Redesigning a two-helix binder for an AraC effector-binding domain, one change at a time

The target is an AraC effector-binding domain-containing protein from Bacillaceae, and the sequence shown may be one domain of a longer protein. The binder is a small protein of 63 residues. Both sequences are needed to follow the numbering.

Target sequence: MKMNQVEILERDELKLVGFSVNDSLNHIMNNRTVGKLREELFDRKYEVANRKGEGIYLIQIYPDCQWTPDVPYTHIVAAEVTSYGDLPKGMIKHSVPAGRFAKFVHKGPESEIGDTYDVINEYSLRKFDIEYWKDIYALESPNSQIEIYIPVKQDKNRT

Starting binder sequence: NKNEKEAKAFKEMKKQIKKEFKEFLKKGKGKDRELLGYFQNMLLLFRLMPRFVAQVKRKRRQR

Computed backbone of the complex, before any changes:
Amino acid sequence: MKMNQVEILERDELKLVGFSVNDSLNHIMNNRTVGKLREELFDRKYEVANRKGEGIYLIQIYPDCQWTPDVPYTHIVAAEVTSYGDLPKGMIKHSVPAGRFAKFVHKGPESEIGDTYDVINEYSLRKFDIEYWKDIYALESPNSQIEIYIPVKQDKNRT
Amino acid sequence: NKNEKEAKAFKEMKKQIKKEFKEFLKKGKGKDRELLGYFQNMLLLFRLMPRFVAQVKRKRRQR
Repeated sequence: MKMNQVEILERDELKLVGFSVNDSLNHIMNNRTVGKLREELFDRKYEVANRKGEGIYLIQIYPDCQWTPDVPYTHIVAAEVTSYGDLPKGMIKHSVPAGRFAKFVHKGPESEIGDTYDVINEYSLRKFDIEYWKDIYALESPNSQIEIYIPVKQDKNRT
Repeated sequence: NKNEKEAKAFKEMKKQIKKEFKEFLKKGKGKDRELLGYFQNMLLLFRLMPRFVAQVKRKRRQR
């Protein structure tokens, strides 16, 4: 448990191009296409102008109210770009502002990721989180790592 | 109340889903694209439901 020693870092603006869905978890569970969006993006990655790197990002954006499985949230699966060009059909752009983030690393299979979110949720019920997937086809490997970033306020390094 | 029942039900559902996913992987991962989509949706459940559970716990701690 690393609650006391959370890594804090500054990140530059993250420019993203990909797919966005705003829906509730309960509706998503009845729609098999949302879970497949990362594979669709992977298959169409060469359509993304100025793409930077080989990984895929997940952004989850929560409403200002308390979230329940019936309340919509935003699910974005996207590739990073160095600058925005023309968007492929059906894709959108999304920018994460530069700022301070806490970093968590989920080590092991993606199917165990809930354990990492338990730690994160004790730390913060943030407005959004960022996951980075180096290889979407290797996420169930025991050696898989998923980087997870959450925004933190400037706190002047006090308790 | 309803939220507390739903949070509790998730713990049992998670066990069942993990078991099913393990069996899916043993049979060959890329063989059934619709079933893969189902399990990838279940992985979203594992991301989102812990937040709901955490919120329920925090609400019960109101003084």

The structures and the binding effects described here were all computed; none was measured.

The starting binder is built mainly from two helices, and the second supplies most of the interface. Near the middle of that helix, the binder's Leu48 sat among the target's Leu25, Tyr62, Trp67 and Tyr73, a largely aromatic pocket. One turn further on, the binder's Phe52 lay against the target's Trp67, Thr68 and Pro69. The binder's Arg47 faced the other way, forming salt bridges with the target's Glu110 and Glu131. Polar side chains worked around this core: the binder's Asn41 hydrogen-bonded to the backbone of the target's Ile28 and Gly35, Gln55 to that of Trp67, and Arg58 to that of Asn121. The first helix contributed less, chiefly through Lys18, which paired with the target's Glu112, and Phe21, which rested on Ser111 and Glu140. Each variant below changed one or more binder residues and was compared with the best design so far.

The first mutation was Q40L, in the second helix. Gln40 of the binder lay against the target's Gly35 and hydrogen-bonded to its Glu39. Here Q40L was predicted to lower binding, and by a large margin, so the starting design was kept. The model found no reliable placement for this variant, so its new contacts cannot be read. A likely reason is that leucine cannot hydrogen-bond through its side chain, which leaves Glu39 without its polar partner.

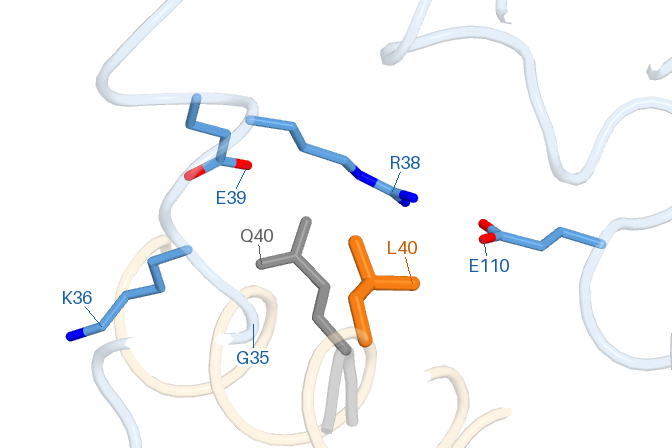
The Q40L mutation laid onto the earlier design's pose, with the old side chain in gray, the new one in orange and the target's Gly35, Arg38, Glu39 and Glu110 among the residues in blue. Only one of the repeated predictions is pictured each time, with dashes for its possible hydrogen bonds; the discussion ignores those that don't recur across predictions.

Next came L43F, one turn before Arg47 in the second helix. The binder's Leu43 touched the target's Glu110 and Ser111. In terms of binding the target, L43F presumably made the binder superior to the best design so far, and it was carried forward. Phe43 met the same two target residues, while a few contacts elsewhere were lost, from the binder's Leu25, Ala54 and Gln55. The larger aromatic ring may simply cover more of this patch, though the contact list alone does not show why the variant gained.

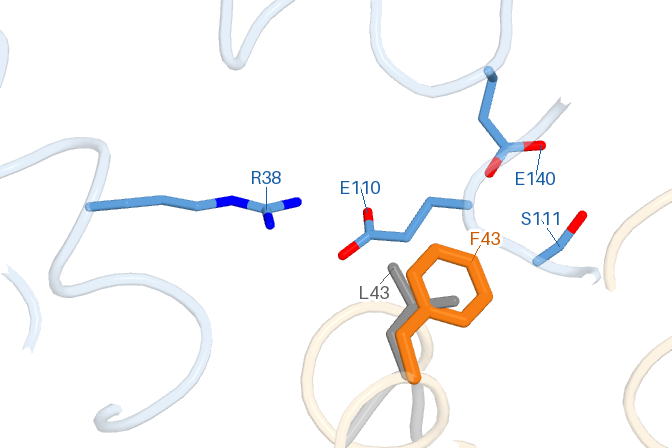
The L43F mutation, shown with the target's Arg38, Glu110, Ser111 and Glu140.

L48P was then tried on the design carrying Phe43. Leu48 was the binder residue set in the pocket formed by the target's Leu25, Tyr62, Trp67 and Tyr73. Introducing L48P into the binder was predicted to lower its affinity for the target, again by a large margin, and the mutation was dropped. No dependable pose emerged. Proline fits poorly in the middle of a helix and is also smaller than leucine, so the likely cost was both a disturbed helix and a poorly filled pocket.

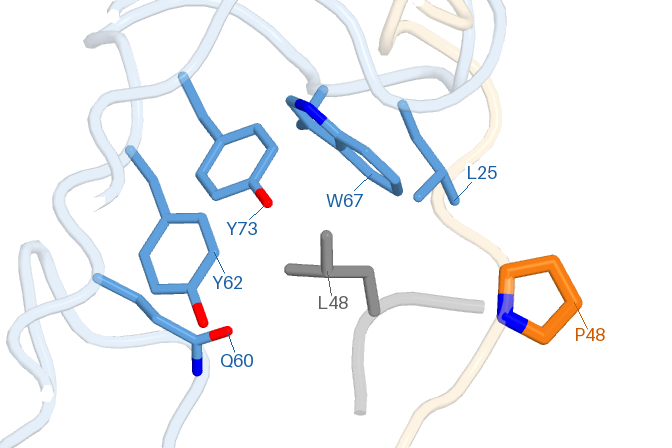
The L48P mutation laid onto the earlier design's pose, with the target's Leu25, Gln60, Tyr62, Trp67 and Tyr73.

The following variant returned to position 43 with F43I, replacing the phenylalanine that now lay against the target's Glu110 and Ser111. The F43I variant was likely to bind the target less avidly than the best design so far, a plain loss rather than a drastic one, and Phe43 stayed. Ile43 still reached Glu110 and Ser111. Elsewhere, the binder's Lys14 gained a salt bridge with the target's Asp115, while Lys18 lost the one with Glu112. Since the local partners were unchanged, the smaller, non-aromatic side chain probably covered them less well.

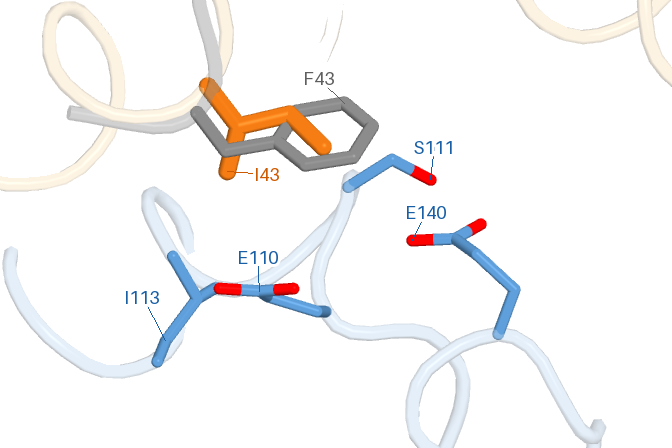
The F43I mutation, shown with the target's Glu110, Ser111, Ile113 and Glu140.

Three mutations were then made together: L44F + R47Q + Q55H. Of these binder residues, Leu44 touched the target's Val34 and His75, Arg47 held salt bridges with Glu110 and Glu131, and Gln55 hydrogen-bonded to the backbone of Trp67. For L44F + R47Q + Q55H, binding to the target was predicted to be far lower, and none of the three was kept. The model could not place the variant with confidence. Glutamine is uncharged, so R47Q would remove both salt bridges, which is a plausible contributor, but the combination does not show how the loss divides among the three.

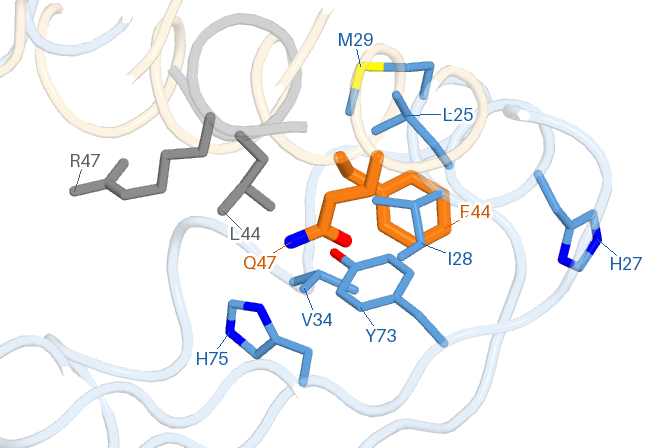
The R47Q and L44F mutations laid onto the earlier design's pose, with the target's Leu25, Ile28, Met29, Val34, Tyr73 and His75 among the residues drawn.

Position 55 was next changed alone, by Q55M. Gln55, near the end of the binder's interface, hydrogen-bonded to the backbone of the target's Trp67. Here Q55M was predicted to lower binding severely, and glutamine was retained. Met55 made only slight contact with the target's Gln66, Trp67 and Leu125. The binder also shifted in its site, losing the salt bridge from Lys18 to Glu112 and the hydrogen bond from Asn41 to the backbone of Gly35. Methionine's side chain cannot replace glutamine's hydrogen bond, which may be what loosened this end.

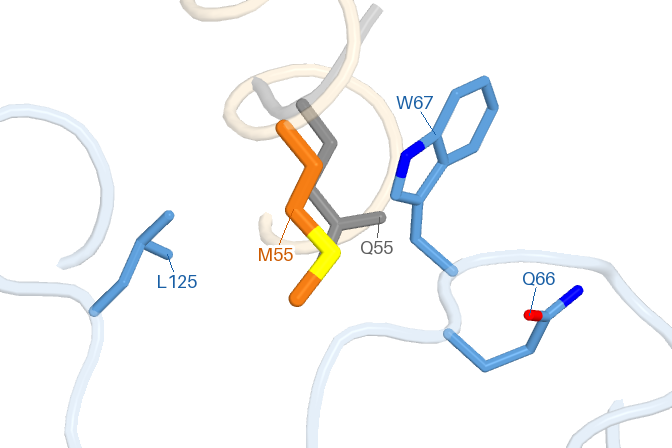
The Q55M mutation, shown with the target's Gln66, Trp67 and Leu125.

P50A came next, two residues beyond Leu48. The binder's Pro50 lay against the target's Tyr117, and its backbone hydrogen-bonded to Asn121. In terms of binding the target, P50A presumably made the binder superior to the best design so far, and Ala50 was carried forward. The backbone hydrogen bond to Asn121 remained, while the contact with Tyr117 went. In the first helix, the binder's Phe10 now reached the target's Leu25 and Pro69, and Met13 reached Met29; the binder's Met49 gave up its contacts with Leu25 and Pro69. One inference is that the smaller alanine let the two chains settle together more comfortably.

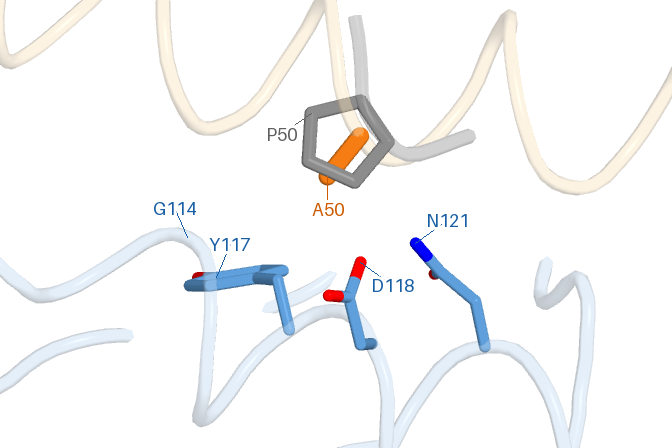
The P50A mutation, shown with the target's Gly114, Tyr117, Asp118 and Asn121.

The same position was then enlarged with A50M. The binder's Ala50 touched the target only through its backbone hydrogen bond to Asn121. Introducing A50M into the binder was predicted to lower its affinity for the target by a wide margin, so alanine stayed. Met50 kept no lasting contact with the target, and the first helix lost its contacts with Pro69 from Glu6 and with Leu25 and Pro69 from Phe10. The long side chain was probably too bulky for this spot.

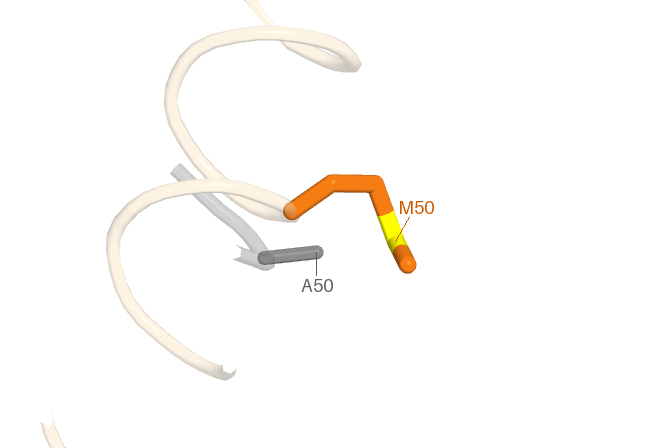
The A50M mutation, with the old binder laid onto the new pose and no target residue close enough to be drawn.

L45V followed, at a binder residue that touched the target's Leu25, Ile28 and Met29. The L45V variant was likely to bind the target about as well as the best design so far, and it was not carried forward. Val45 kept all three contacts. Elsewhere the binder's Arg33 gained a salt bridge with Asp43, and Asn41 a hydrogen bond to the backbone of Thr33. Valine is somewhat smaller than leucine but just as greasy, which would explain why little changed.

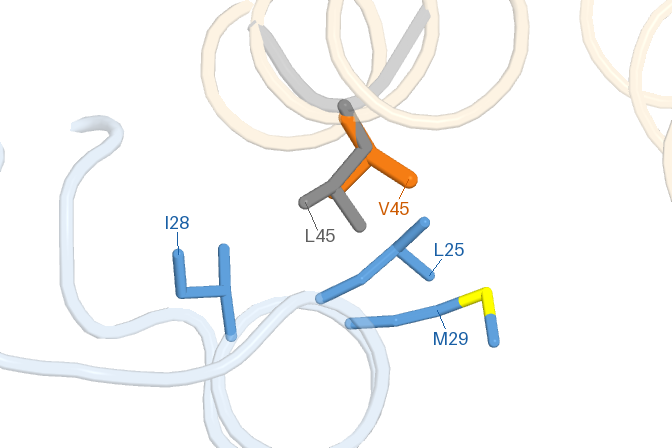
The L45V mutation, shown with the target's Leu25, Ile28 and Met29.

Its neighbor was tested with L44V. The binder's Leu44 now touched the target's Val34, Leu58, His75 and Trp133. For L44V, binding to the target was predicted to be steady, and leucine remained in the best design so far. Val44 held on to Val34 and His75 but no longer met Leu58 or Trp133. Arg33 again picked up a salt bridge with Asp43. A slightly smaller hydrophobic side chain seems to have been enough here.

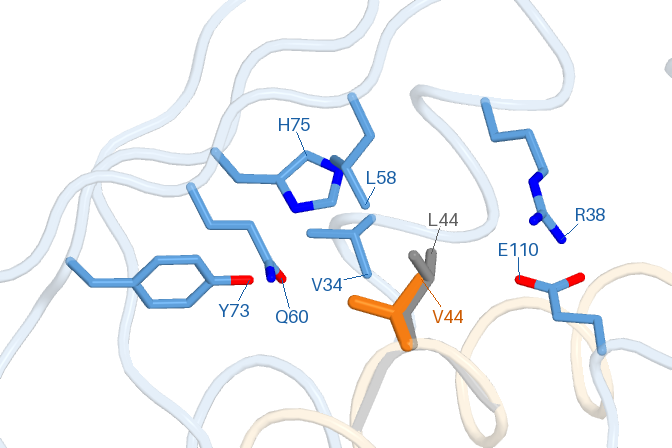
The L44V mutation, shown with the target's Val34, Leu58, His75 and others nearby.

R33L altered the start of the second helix, where the binder's Arg33 formed a salt bridge with the target's Glu39. Here R33L was predicted to lower binding heavily, and arginine was kept. No trustworthy pose was obtained. Leucine carries no charge, so the pairing with Glu39 could not survive, and that is the likeliest reason for the loss.

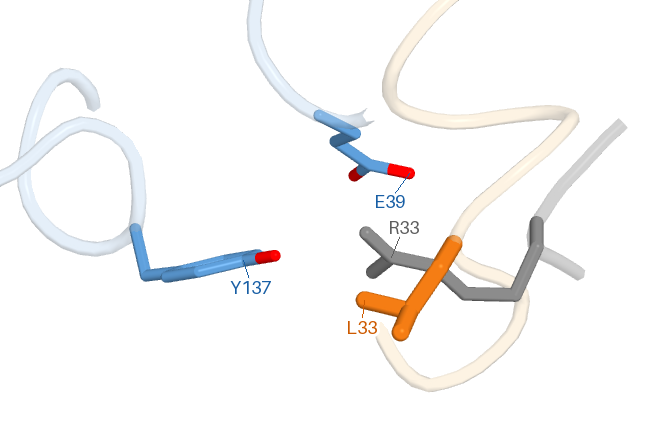
The R33L mutation laid onto the earlier design's pose, with the target's Glu39 and Tyr137.

R47S examined the central arginine by itself. The binder's Arg47 formed salt bridges with the target's Glu110 and Glu131 and also lay against Leu58, Ile113 and Tyr117. In terms of binding the target, R47S presumably made the binder far inferior to the best design so far, and the change was discarded. Ser47 hydrogen-bonded to Gln60 and still touched Tyr117, but both salt bridges were gone. A short, neutral side chain probably cannot make up for a long, positive one between two acidic residues.

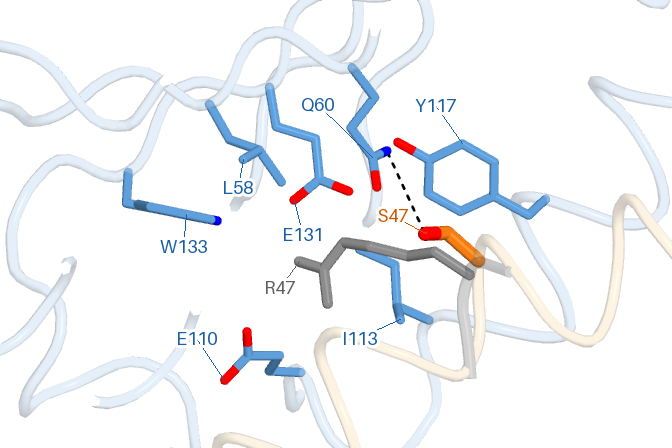
The R47S mutation, shown with the target's Leu58, Gln60, Glu110, Tyr117 and Glu131 among the residues drawn.

Another group of three followed: K14M + N41H + L45V. The binder's Lys14 had no lasting contact with the target. Asn41 hydrogen-bonded to the backbone of Ile28, Val34 and Gly35, and Leu45 touched Leu25, Ile28 and Met29. Introducing K14M + N41H + L45V into the binder was predicted to raise its affinity for the target, and all three were carried forward. Met14 still made no steady contact. His41 hydrogen-bonded to the backbone of Ile28, Asn31 and Gly35 and touched more of the surrounding loop, while Val45 kept only Ile28. L45V alone had made little difference, so the gain probably came from the other two or from the combination. The broader contacts of His41 make it a candidate, but no variant separated it from K14M.

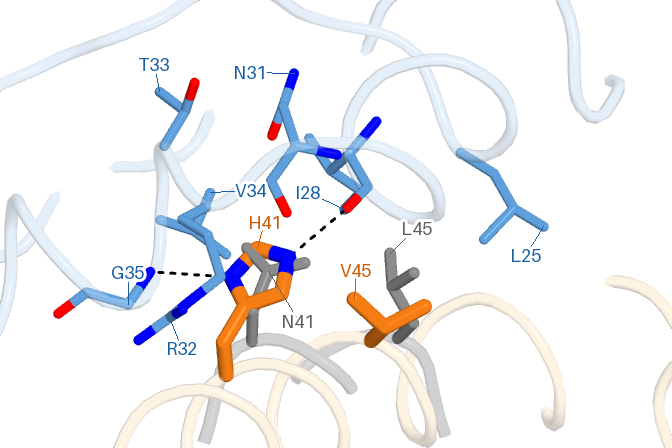
The N41H and L45V mutations, shown with the target's Leu25, Ile28, Asn31, Val34 and Gly35 among the residues drawn.

H41V then replaced the new histidine, which was hydrogen-bonding to the backbone of the target's Ile28, Asn31 and Gly35. The H41V variant was likely to bind the target much less avidly than the best design so far, so His41 stayed. The model gave no firm placement. Valine's side chain cannot form hydrogen bonds, and losing those to the target's backbone is the probable cause.

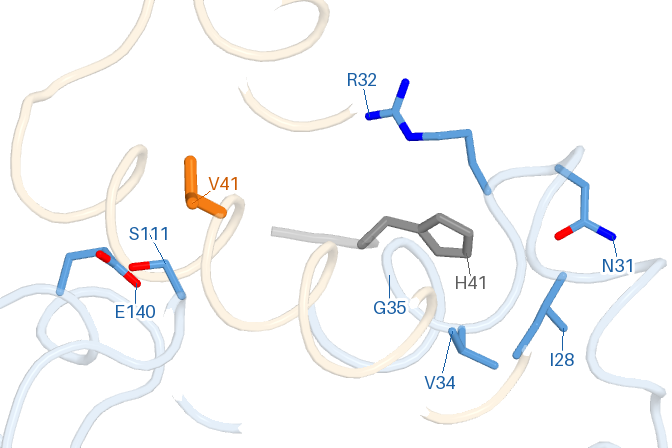
The H41V mutation laid onto the earlier design's pose, with the target's Ile28, Asn31, Arg32, Val34 and Gly35 among the residues drawn.

R58L was made near the far end of the second helix. The binder's Arg58 hydrogen-bonded to the backbone of the target's Asn121 and lay against Leu125. For R58L, binding to the target was predicted to be far lower, and arginine was retained. Leu58 ended up against a different residue, the target's Met29, and the binder's Arg47 and Phe52 lost contacts with Gln60 and Trp67. Leucine cannot supply arginine's hydrogen bond, which may have removed an anchor at this end.

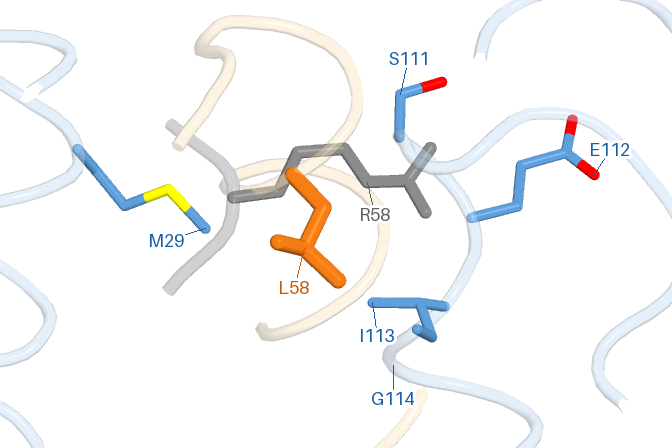
The R58L mutation, with the old binder laid onto the new pose and the target's Met29, Ser111, Glu112, Ile113 and Gly114.

F10L moved to the first helix, where the binder's Phe10 touched the target's Leu25, Met29 and Pro69. Here F10L was predicted to keep binding steady, and phenylalanine stayed in the best design so far. Leu10 met only Met29, but the binder's Gln40 gained a backbone hydrogen bond to Arg38, and Phe43 a contact with Glu140. Leucine is still hydrophobic, so it may have kept enough of the original character, with the new contacts perhaps offsetting what was lost.

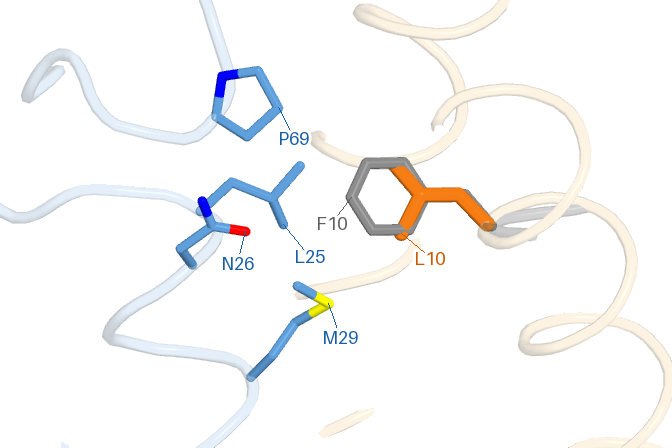
The F10L mutation, shown with the target's Leu25, Asn26, Met29 and Pro69.

A50L brought another larger side chain to position 50, where the binder's Ala50 kept its backbone hydrogen bond to the target's Asn121. In terms of binding the target, A50L presumably made the binder far inferior to the best design so far, and alanine was kept. No convincing pose was found. As with methionine at this position, the added bulk is the likely problem.

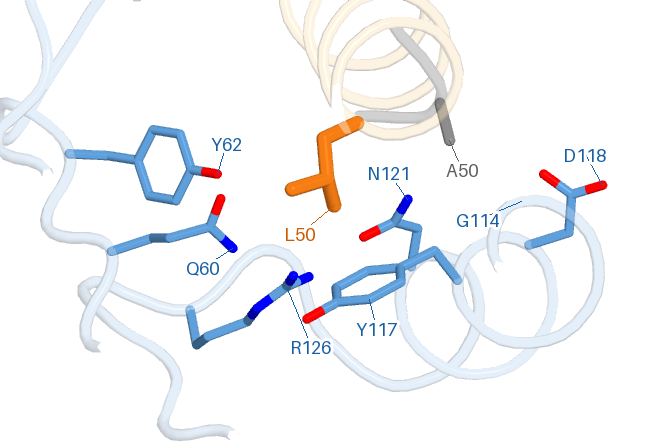
The A50L mutation laid onto the earlier design's pose, with the target's Tyr62, Gly114, Tyr117, Asp118 and Asn121 among the residues drawn.

One more variant combined F10L + Q40L + L48P. The binder's Phe10 touched the target's Leu25, Met29 and Pro69; Gln40 was only lightly in contact with Arg38, Glu39 and Glu110; and Leu48 filled the pocket of Leu25, Ile28, Tyr62, Trp67 and Tyr73. Introducing F10L + Q40L + L48P into the binder was predicted to lower its affinity for the target greatly, and none of the three was adopted. Again the model settled on no clear pose. F10L alone had been neutral, whereas Q40L and L48P had each been costly alone in earlier designs, so either or both could account for the result.

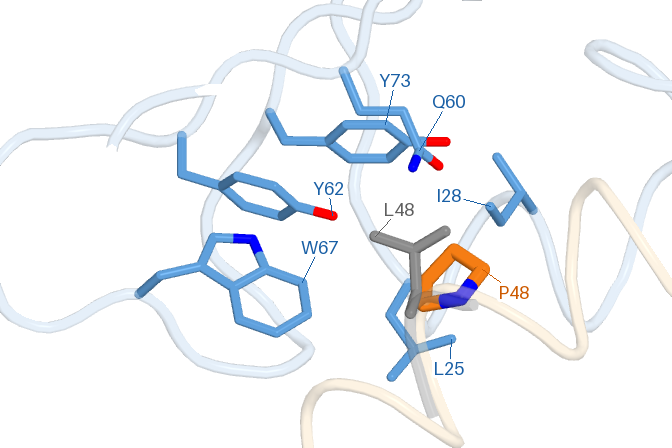
The L48P mutation laid onto the earlier design's pose, with the target's Leu25, Ile28, Tyr62, Trp67 and Tyr73 among the residues drawn.

That was the last variant. The overall best design was the one that took up K14M + N41H + L45V on top of L43F and P50A, and it was predicted to bind far better than the starting design.

Final binder sequence: NKNEKEAKAFKEMMKQIKKEFKEFLKKGKGKDRELLGYFQHMFLVFRLMARFVAQVKRKRRQR

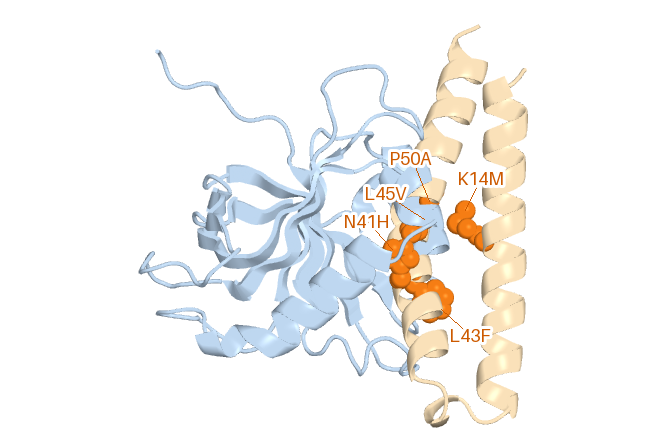
The whole final complex, with the target in pale blue, the binder in pale orange and the side chains that differ from the start as orange spheres.

Taken together, the predictions favor a binder whose second helix presents a hydrophobic center, a well-placed positive charge and a ring of polar side chains. At position 48, they favor leucine for the target's pocket of Leu25, Tyr62, Trp67 and Tyr73, and they count against proline there. At position 47, they favor arginine, which can pair with the target's Glu110 and Glu131; serine did badly alone, and glutamine did badly in company. Arginine is also favored at position 33, facing Glu39.

Position 43 favors phenylalanine over leucine or isoleucine against the target's Glu110 and Ser111. Position 50 favors a small residue: alanine did better than proline, and both methionine and leucine were very costly. The hydrophobic contacts at positions 10, 44 and 45 are more forgiving, since a somewhat smaller hydrophobic side chain left predicted binding about level at each.

Around that center, the target offers backbone groups that want a hydrogen-bonding partner. The predictions favor glutamine at position 55 and arginine at position 58, and penalize methionine and leucine there. Glutamine is likewise favored over leucine at position 40. At position 41, histidine is much preferred to valine, but whether it betters the original asparagine remains open, because it arrived together with K14M and L45V. The broadest caution is against trading a polar or charged side chain that holds the target for a greasy one: that swap was predicted to be very costly at positions 33, 40, 41, 55 and 58.